Client: How does a nanobody grip a site where greasy side chains lie among charged ones? The target is a prophage antirepressor-like protein from the Rhizobium/Agrobacterium group: MKLLATRTMTIDAHDEDVPVIRLRFVMKPDGSSYFLTSDVGKFLELNNTDTNDCLEILEHWGVPFVQETVTDRGKVIGPVGLITEPDYRKLAVRAADHRASL

The starting nanobody is: QVQLQESGGGLVQAGGSLRLSCAASERLSYFLFVGWFRQAPGREREFLAQIDFVRRKTYYAESVKDRTTISRDNAKNTVYLEMNNLNADDTGIYFCAALLLLSLSESDVYYYWGQGTQVTVSS

Predicted structure:
């Protein structure tokens, strides 16, 4: 059984008009942590509006992710997409390169 | 490790303009935000302008938005701040700051800071 730890992180700039982002984390028993793909996808503006997730882009760009059933405070959330912080960095670079090519 | 270096400060006449540069040691496409701040003697650091590289939008402090422009040159890894119609209240140290990527630490909106460049406006 995977133990879920969920944290919300808010990143504020110094102006009310700058977007606020919330990132949820999943922590495995071995201490490794993952972002939810739907949260990082929302922040990077990669989410499919029908699914509110970026799994198709992750597959297309070859960025590794896993799908797991996750519980938060006794409530089942998943299955959800999970991406490590290193793989999120790969996604962010791919997204930035894609934006530069448009 | 990201490094930011401001340049373009110095003595400017009242009513004049400034153009500051922030040279980054990384490609600008890796940043989420780059912003400009200033600090006058005896005052708190003040936000001036920011680029959001994901949304491709710029933001400005209300006090300066009518005379300030933030811009970039991706080929030079450089972000610029232009400000017109300067007055004595614009005197201070100007800093650029950047956030590269999100991390587990939620306290680091502006993770990397430049050393600052002095701007002095004479009347």

Consultant: It has to cover hydrophobic surface without stranding polar groups. Structures and outcomes here are model predictions, so experiments could disagree. Numbering is sequential along each chain, not by an antibody scheme. Each round starts from the best design so far, the parent sequence.

Client: Will the target be bound less tightly after the binder replacements Y30V and L102I?

Consultant: Yes, less tightly, by prediction. In the parent, CDR3's L102 rests against target L23, F43 and Y88, while CDR1's Y30 grazes target V93. The variant has no reliable pose, and neither replacement can be blamed alone.

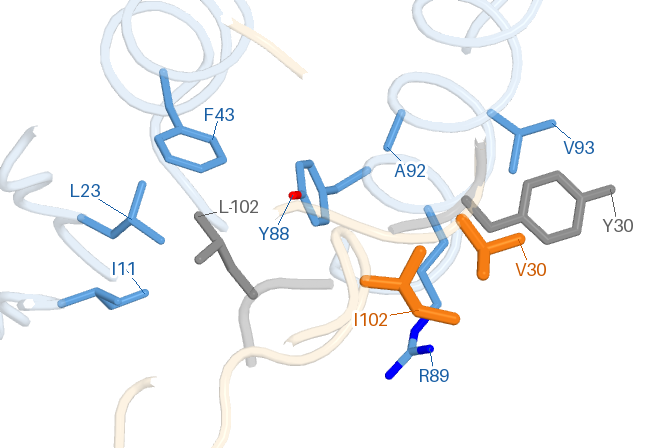
Y30V and L102I overlaid on the parent's pose near target F43, Y88 and V93, with old side chains gray, new ones orange and target residues blue. Throughout, dashed lines are the polar contacts of just the one model drawn; the description keeps to bonds found in a majority of the models.

Client: Is the D52H variant a stronger binder?

Consultant: No, it's predicted to be weaker. D52 in CDR2 only brushes target P19, and the histidine variant cannot be placed confidently, so contacts don't explain the loss.

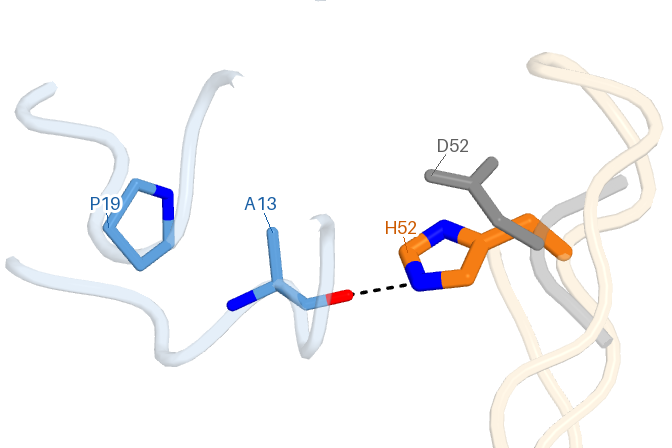
D52H with target A13 and P19.

Client: Choose one label for F33N with L104F: beneficial, detrimental, or neutral.

Consultant: Detrimental, as modelled. The parent's F33 lies against target I11, and its L104 against target F25 and F35. Lost hydrophobic cover or added bulk could be responsible, but the new pose is uncertain.

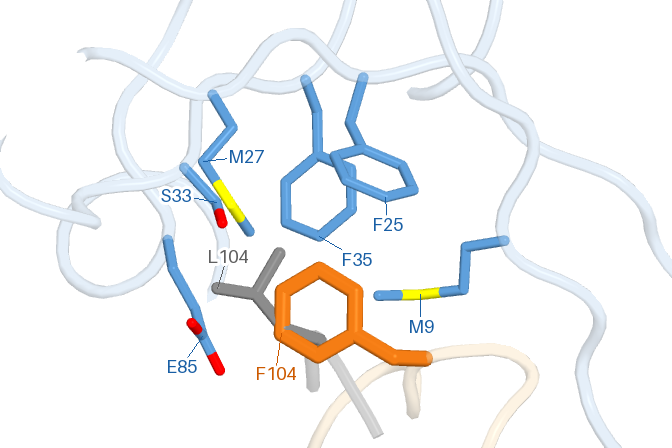
L104F with target M9, F25 and F35.

Client: True or false: compared with the parent sequence, S105M with E106A changes binding very little.

Consultant: False; predicted binding improves, and both carry forward. Neither old CDR3 residue holds a steady contact. Now A106 meets target F25 and M105 skims target M9 and E85. Removing an acid near an aromatic patch and target E85 may help, though the replacements aren't separated.

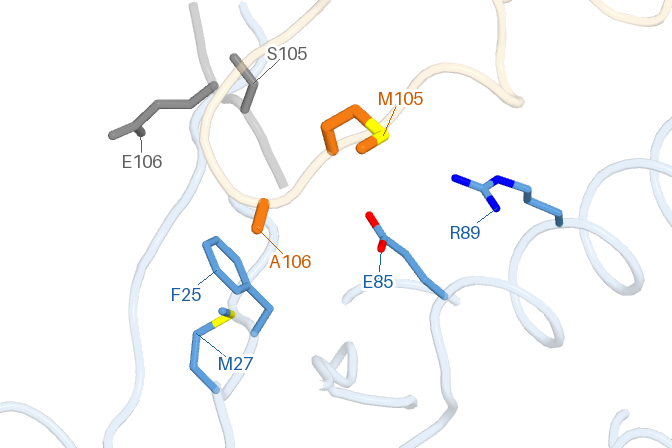
S105M and E106A near target F25 and E85, with the old binder overlaid on the new pose.

Client: Would D52Y with Y111I leave the nanobody binding any differently?

Consultant: Yes, far more weakly, in the prediction. Binder D52 has no steady partner, and Y111 only grazes target D12 and H14. With no dependable variant pose, such light contacts leave the drop unexplained.

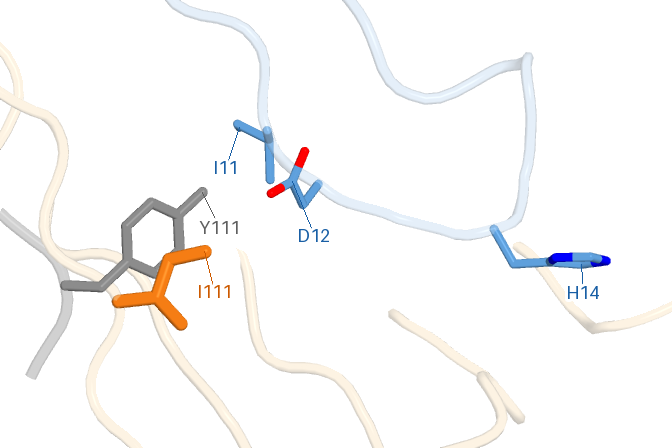
Y111I with target I11, D12 and H14.

Client: Will the target be bound less tightly after L32Y and M105S?

Consultant: No, the model has it bound far more tightly, and both are kept. In CDR1, Y32 retains leucine's contact with target F43, adds target I21 and hydrogen-bonds to the F43 backbone. Binder Y30 also gains a hydrogen bond to target D97. Position 105 touches lightly either way, so tyrosine's combination of ring and hydroxyl is a plausible but unisolated cause.

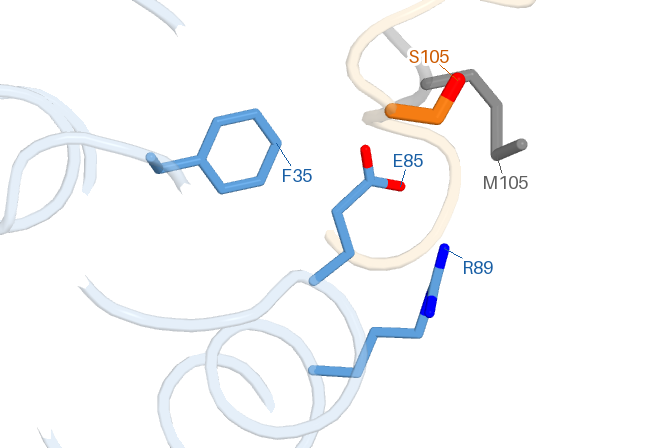
M105S with target F35, E85 and R89.

Client: Is the L99V variant a stronger binder?

Consultant: No, it's expected to be much weaker. L99 in CDR3 reaches target I11 and F43, whereas valine holds no steady contact. Being one carbon shorter, it probably falls short of that hydrophobic surface.

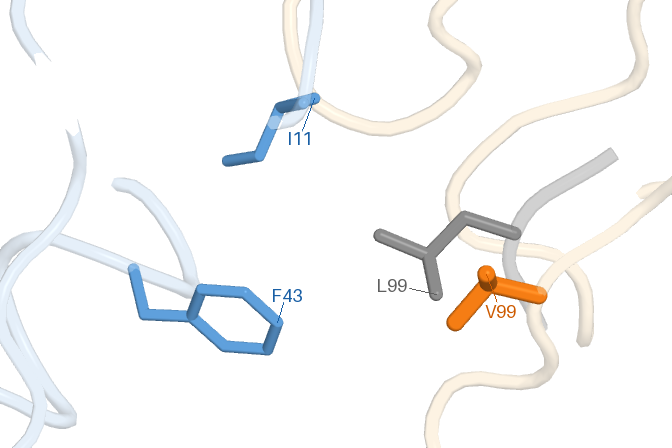
L99V with target I11 and F43.

Client: Is Y30I with V54N beneficial, detrimental, or neutral?

Consultant: Strongly detrimental, by prediction. Binder Y30 lies on target A96 and D97 and hydrogen-bonds to the latter; isoleucine, with no hydroxyl, merely brushes A96. Binder V54 covers target L44 and E45, while asparagine only grazes target R99. Either loss could matter.

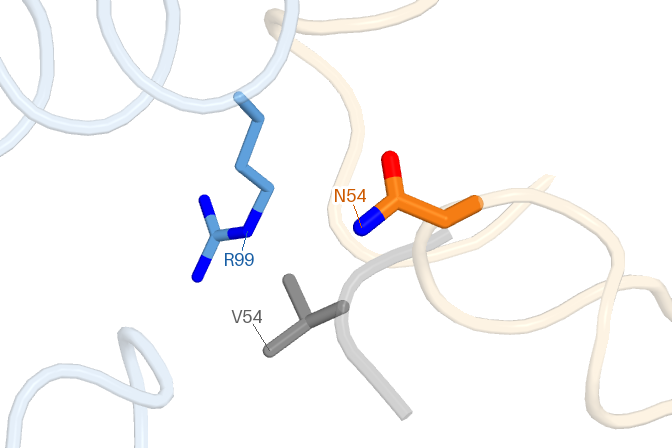
V54N near target R99, with the old binder overlaid on the new pose.

Client: True or false: F33Y with L104Y changes binding very little.

Consultant: False; computed binding deteriorates. Binder Y33 sits more firmly on target I11, but binder L99 and Y111 lose that residue. Y104 gains target M9, F35 and a hydrogen bond to the L23 backbone, giving up leucine's contacts with target F43 and Y88. The gains apparently don't repay the losses.

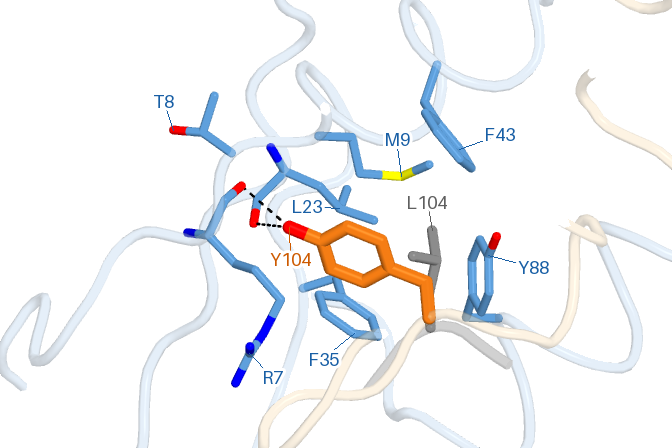
L104Y with target M9, L23, F35, F43 and Y88.

Client: Would A106Y bind any differently from the parent sequence?

Consultant: No, essentially no differently, as predicted, so alanine stays. Both residues touch target F25 and bond through their backbone to the target, alanine to E85 and tyrosine to R7. The ring also reaches target S33 and F35, suggesting room for bulk but little reward.

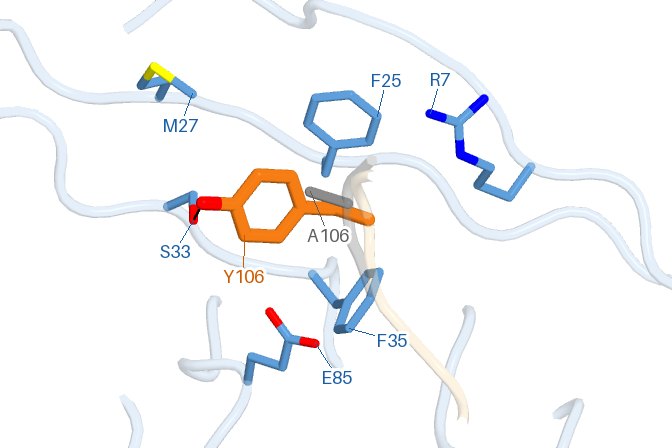
A106Y with target R7, F25, S33, F35 and E85.

Client: Will the target be bound less tightly after Y32V and R55Y?

Consultant: Yes, far less tightly in the model. Binder V32 still touches target F43 but loses the backbone hydrogen bond and target I21. Binder Y55 keeps target E45, without a complementary charge, and loses target P19 and I21. Both could contribute.

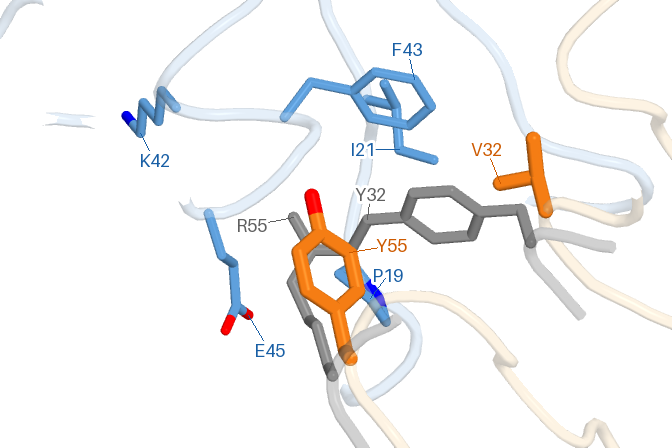
Y32V and R55Y with target P19, I21, F43 and E45.

Client: Is the Y59P variant a stronger binder?

Consultant: Yes, stronger by prediction, and it becomes the parent. This CDR2 position moves from target V18 and P19 to target H14. Binder Q50 gains a hydrogen bond to the target's A13 backbone, and binder K57 a salt bridge with target D15. The compact, rigid proline may let CDR2 settle against this loop.

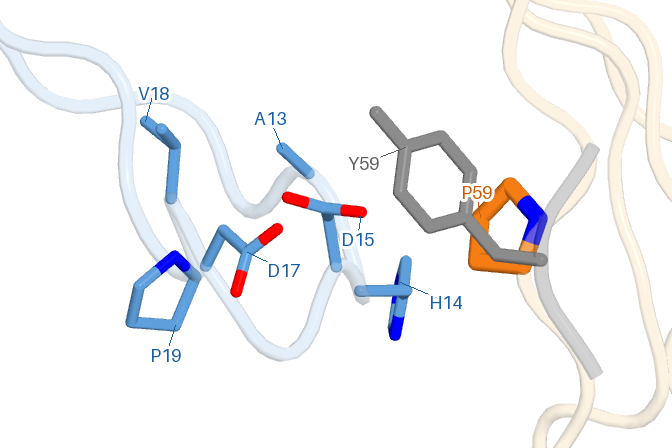
Y59P with target A13, H14, D15, V18 and P19.

Client: Choose a label for L99I with D108G: beneficial, detrimental, or neutral.

Consultant: Neutral, as computed, and neither is kept. Binder I99 touches target I11 more lightly than leucine, while G108 skims target M9 where aspartate has no steady contact. The effects may be small or may cancel.

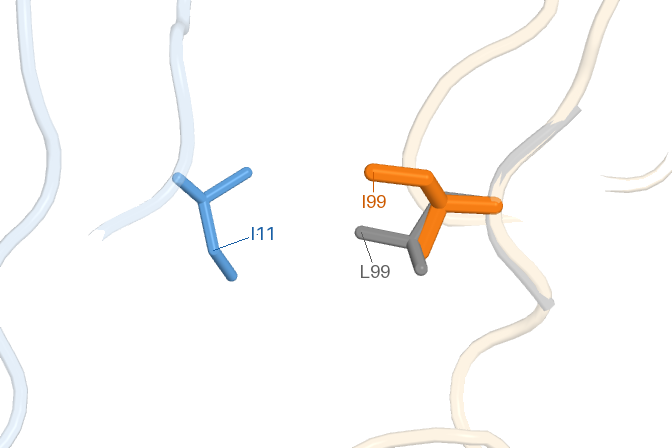
L99I with target I11.

Client: True or false: L99K changes binding very little.

Consultant: False; predicted binding deteriorates. Leucine's packing against target I11 gives way to glancing contacts with target I11 and F43. Lysine has length, but its charge probably suits this greasy spot poorly.

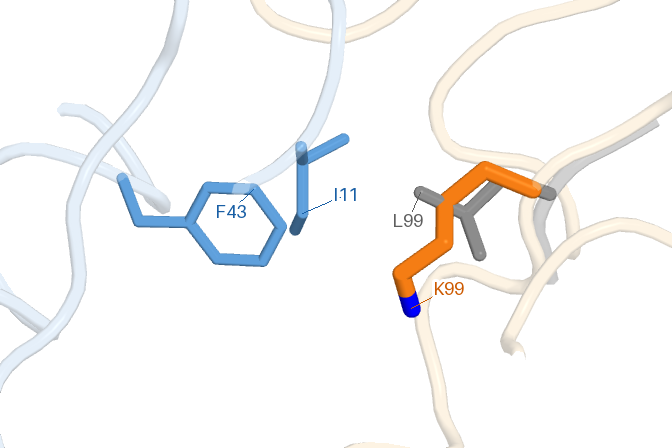
L99K with target I11 and F43.

Client: Would R55E leave the nanobody binding any differently?

Consultant: Yes, it's expected to bind far more weakly. Binder R55 lies against target E45, so glutamate would bring two acids together. Repulsion is a reasonable inference, though no trustworthy pose confirms it.

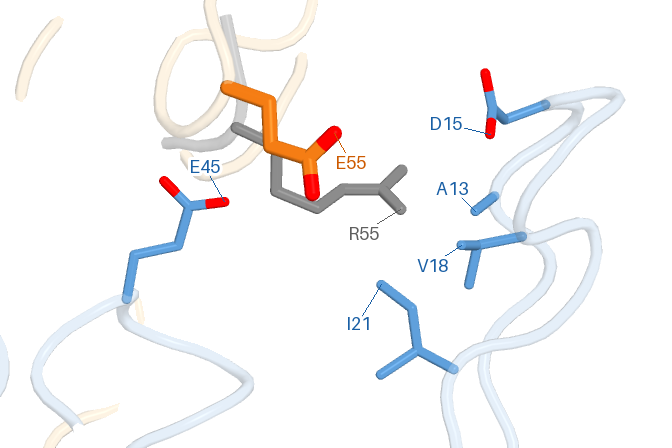
R55E overlaid on the parent's pose near target D15, I21 and E45.

Client: Will the target be bound less tightly after L99I and V109L?

Consultant: Yes, less tightly, as modelled. Binder I99 again loosens on target I11, while L109 keeps valine's partners, target M9 and I11. Since L99I is tolerated alongside D108G, bulk at 109 is a suspect, but it isn't isolated.

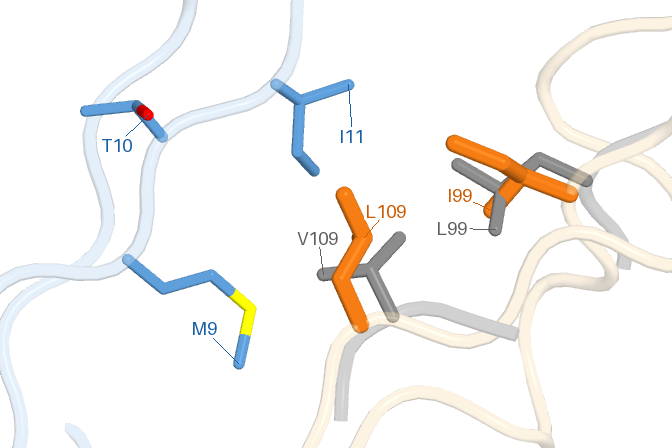
L99I and V109L with target M9, T10 and I11.

Client: Is the variant with V54Y and R55H a stronger binder?

Consultant: No, it's predicted to be far weaker. Binder Y54 keeps valine's partners and adds a backbone hydrogen bond to target R99, but H55 leaves target E45 for P19. Binder R56 also approaches target R99, a like charge. Poorer charge matching may outweigh the new bond.

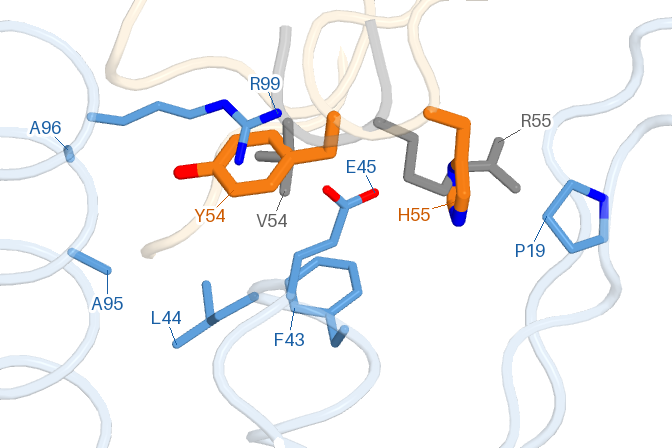
V54Y and R55H with target P19, L44, E45 and R99.

Client: Which label fits Q50T with V109L: beneficial, detrimental, or neutral?

Consultant: Very detrimental, in the prediction. Binder Q50 bonds to the target's A13 backbone and rests on H14; threonine does neither, probably for lack of reach. Binder position 109 also trades target I11 for R7, so the blame may be shared.

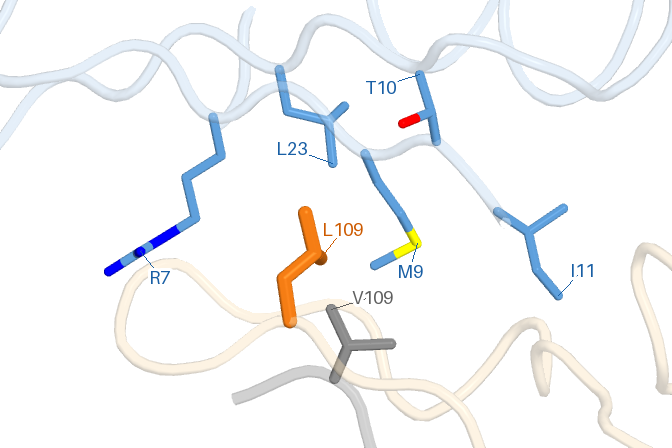
V109L with target R7, M9 and I11.

Client: True or false: P59T with S105Y changes binding very little.

Consultant: True, by prediction, so the parent stands. Binder T59 swaps proline's packing on target H14 for a bond to its backbone and contact with target D15. Y105 swaps serine's hydrogen bond to target E85 for packing against target E85 and R89. These look like even trades.

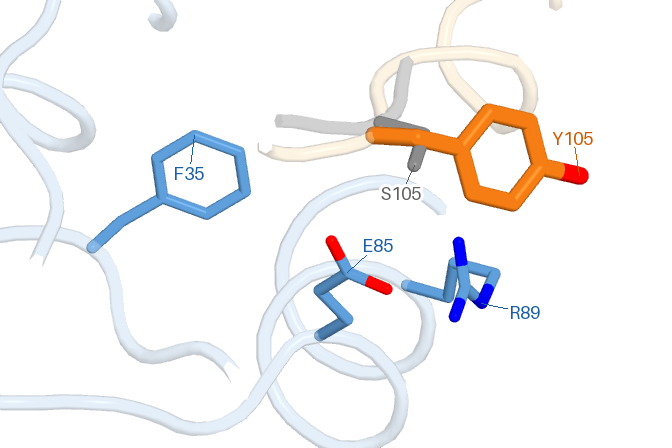
S105Y with target F35, E85 and R89.

Client: Which design is best overall?

Consultant: The one carrying L32Y, Y59P and E106A, with position 105 back to serine. It is predicted to bind far better than the start, with a confidently modelled interface: QVQLQESGGGLVQAGGSLRLSCAASERLSYFYFVGWFRQAPGREREFLAQIDFVRRKTPYAESVKDRTTISRDNAKNTVYLEMNNLNADDTGIYFCAALLLLSLSASDVYYYWGQGTQVTVSS

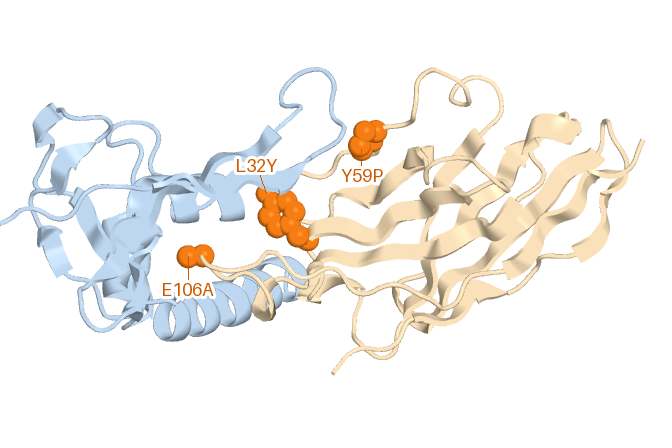
The final complex, with the target pale blue, the binder pale orange and the L32Y, Y59P and E106A side chains as orange spheres.

Client: What does this target want from a binder?

Consultant: The predictions favor aliphatic CDR3 side chains on the hydrophobic surface: L99 on target I11, L102 on target R89 and V93, L104 among target M9, F35, F43 and Y88, and V109 on target M9 and I11. Alanine suffices at binder position 106.

In CDR1, they favor tyrosines that both pack and hydrogen-bond, Y30 with target D97 and Y32 with target F43. In CDR2, they favor V54 on target L44, a positive R55 beside target E45, and Q50, K57 and a compact residue at 59 along the target's A13 to D15 loop.

They disfavor shortening or charging binder position 99 and placing an acid at 55. Paired replacements also argue, less directly, against aromatics at 104, extra bulk at 109, and trading away Y30, Y32 or Q50.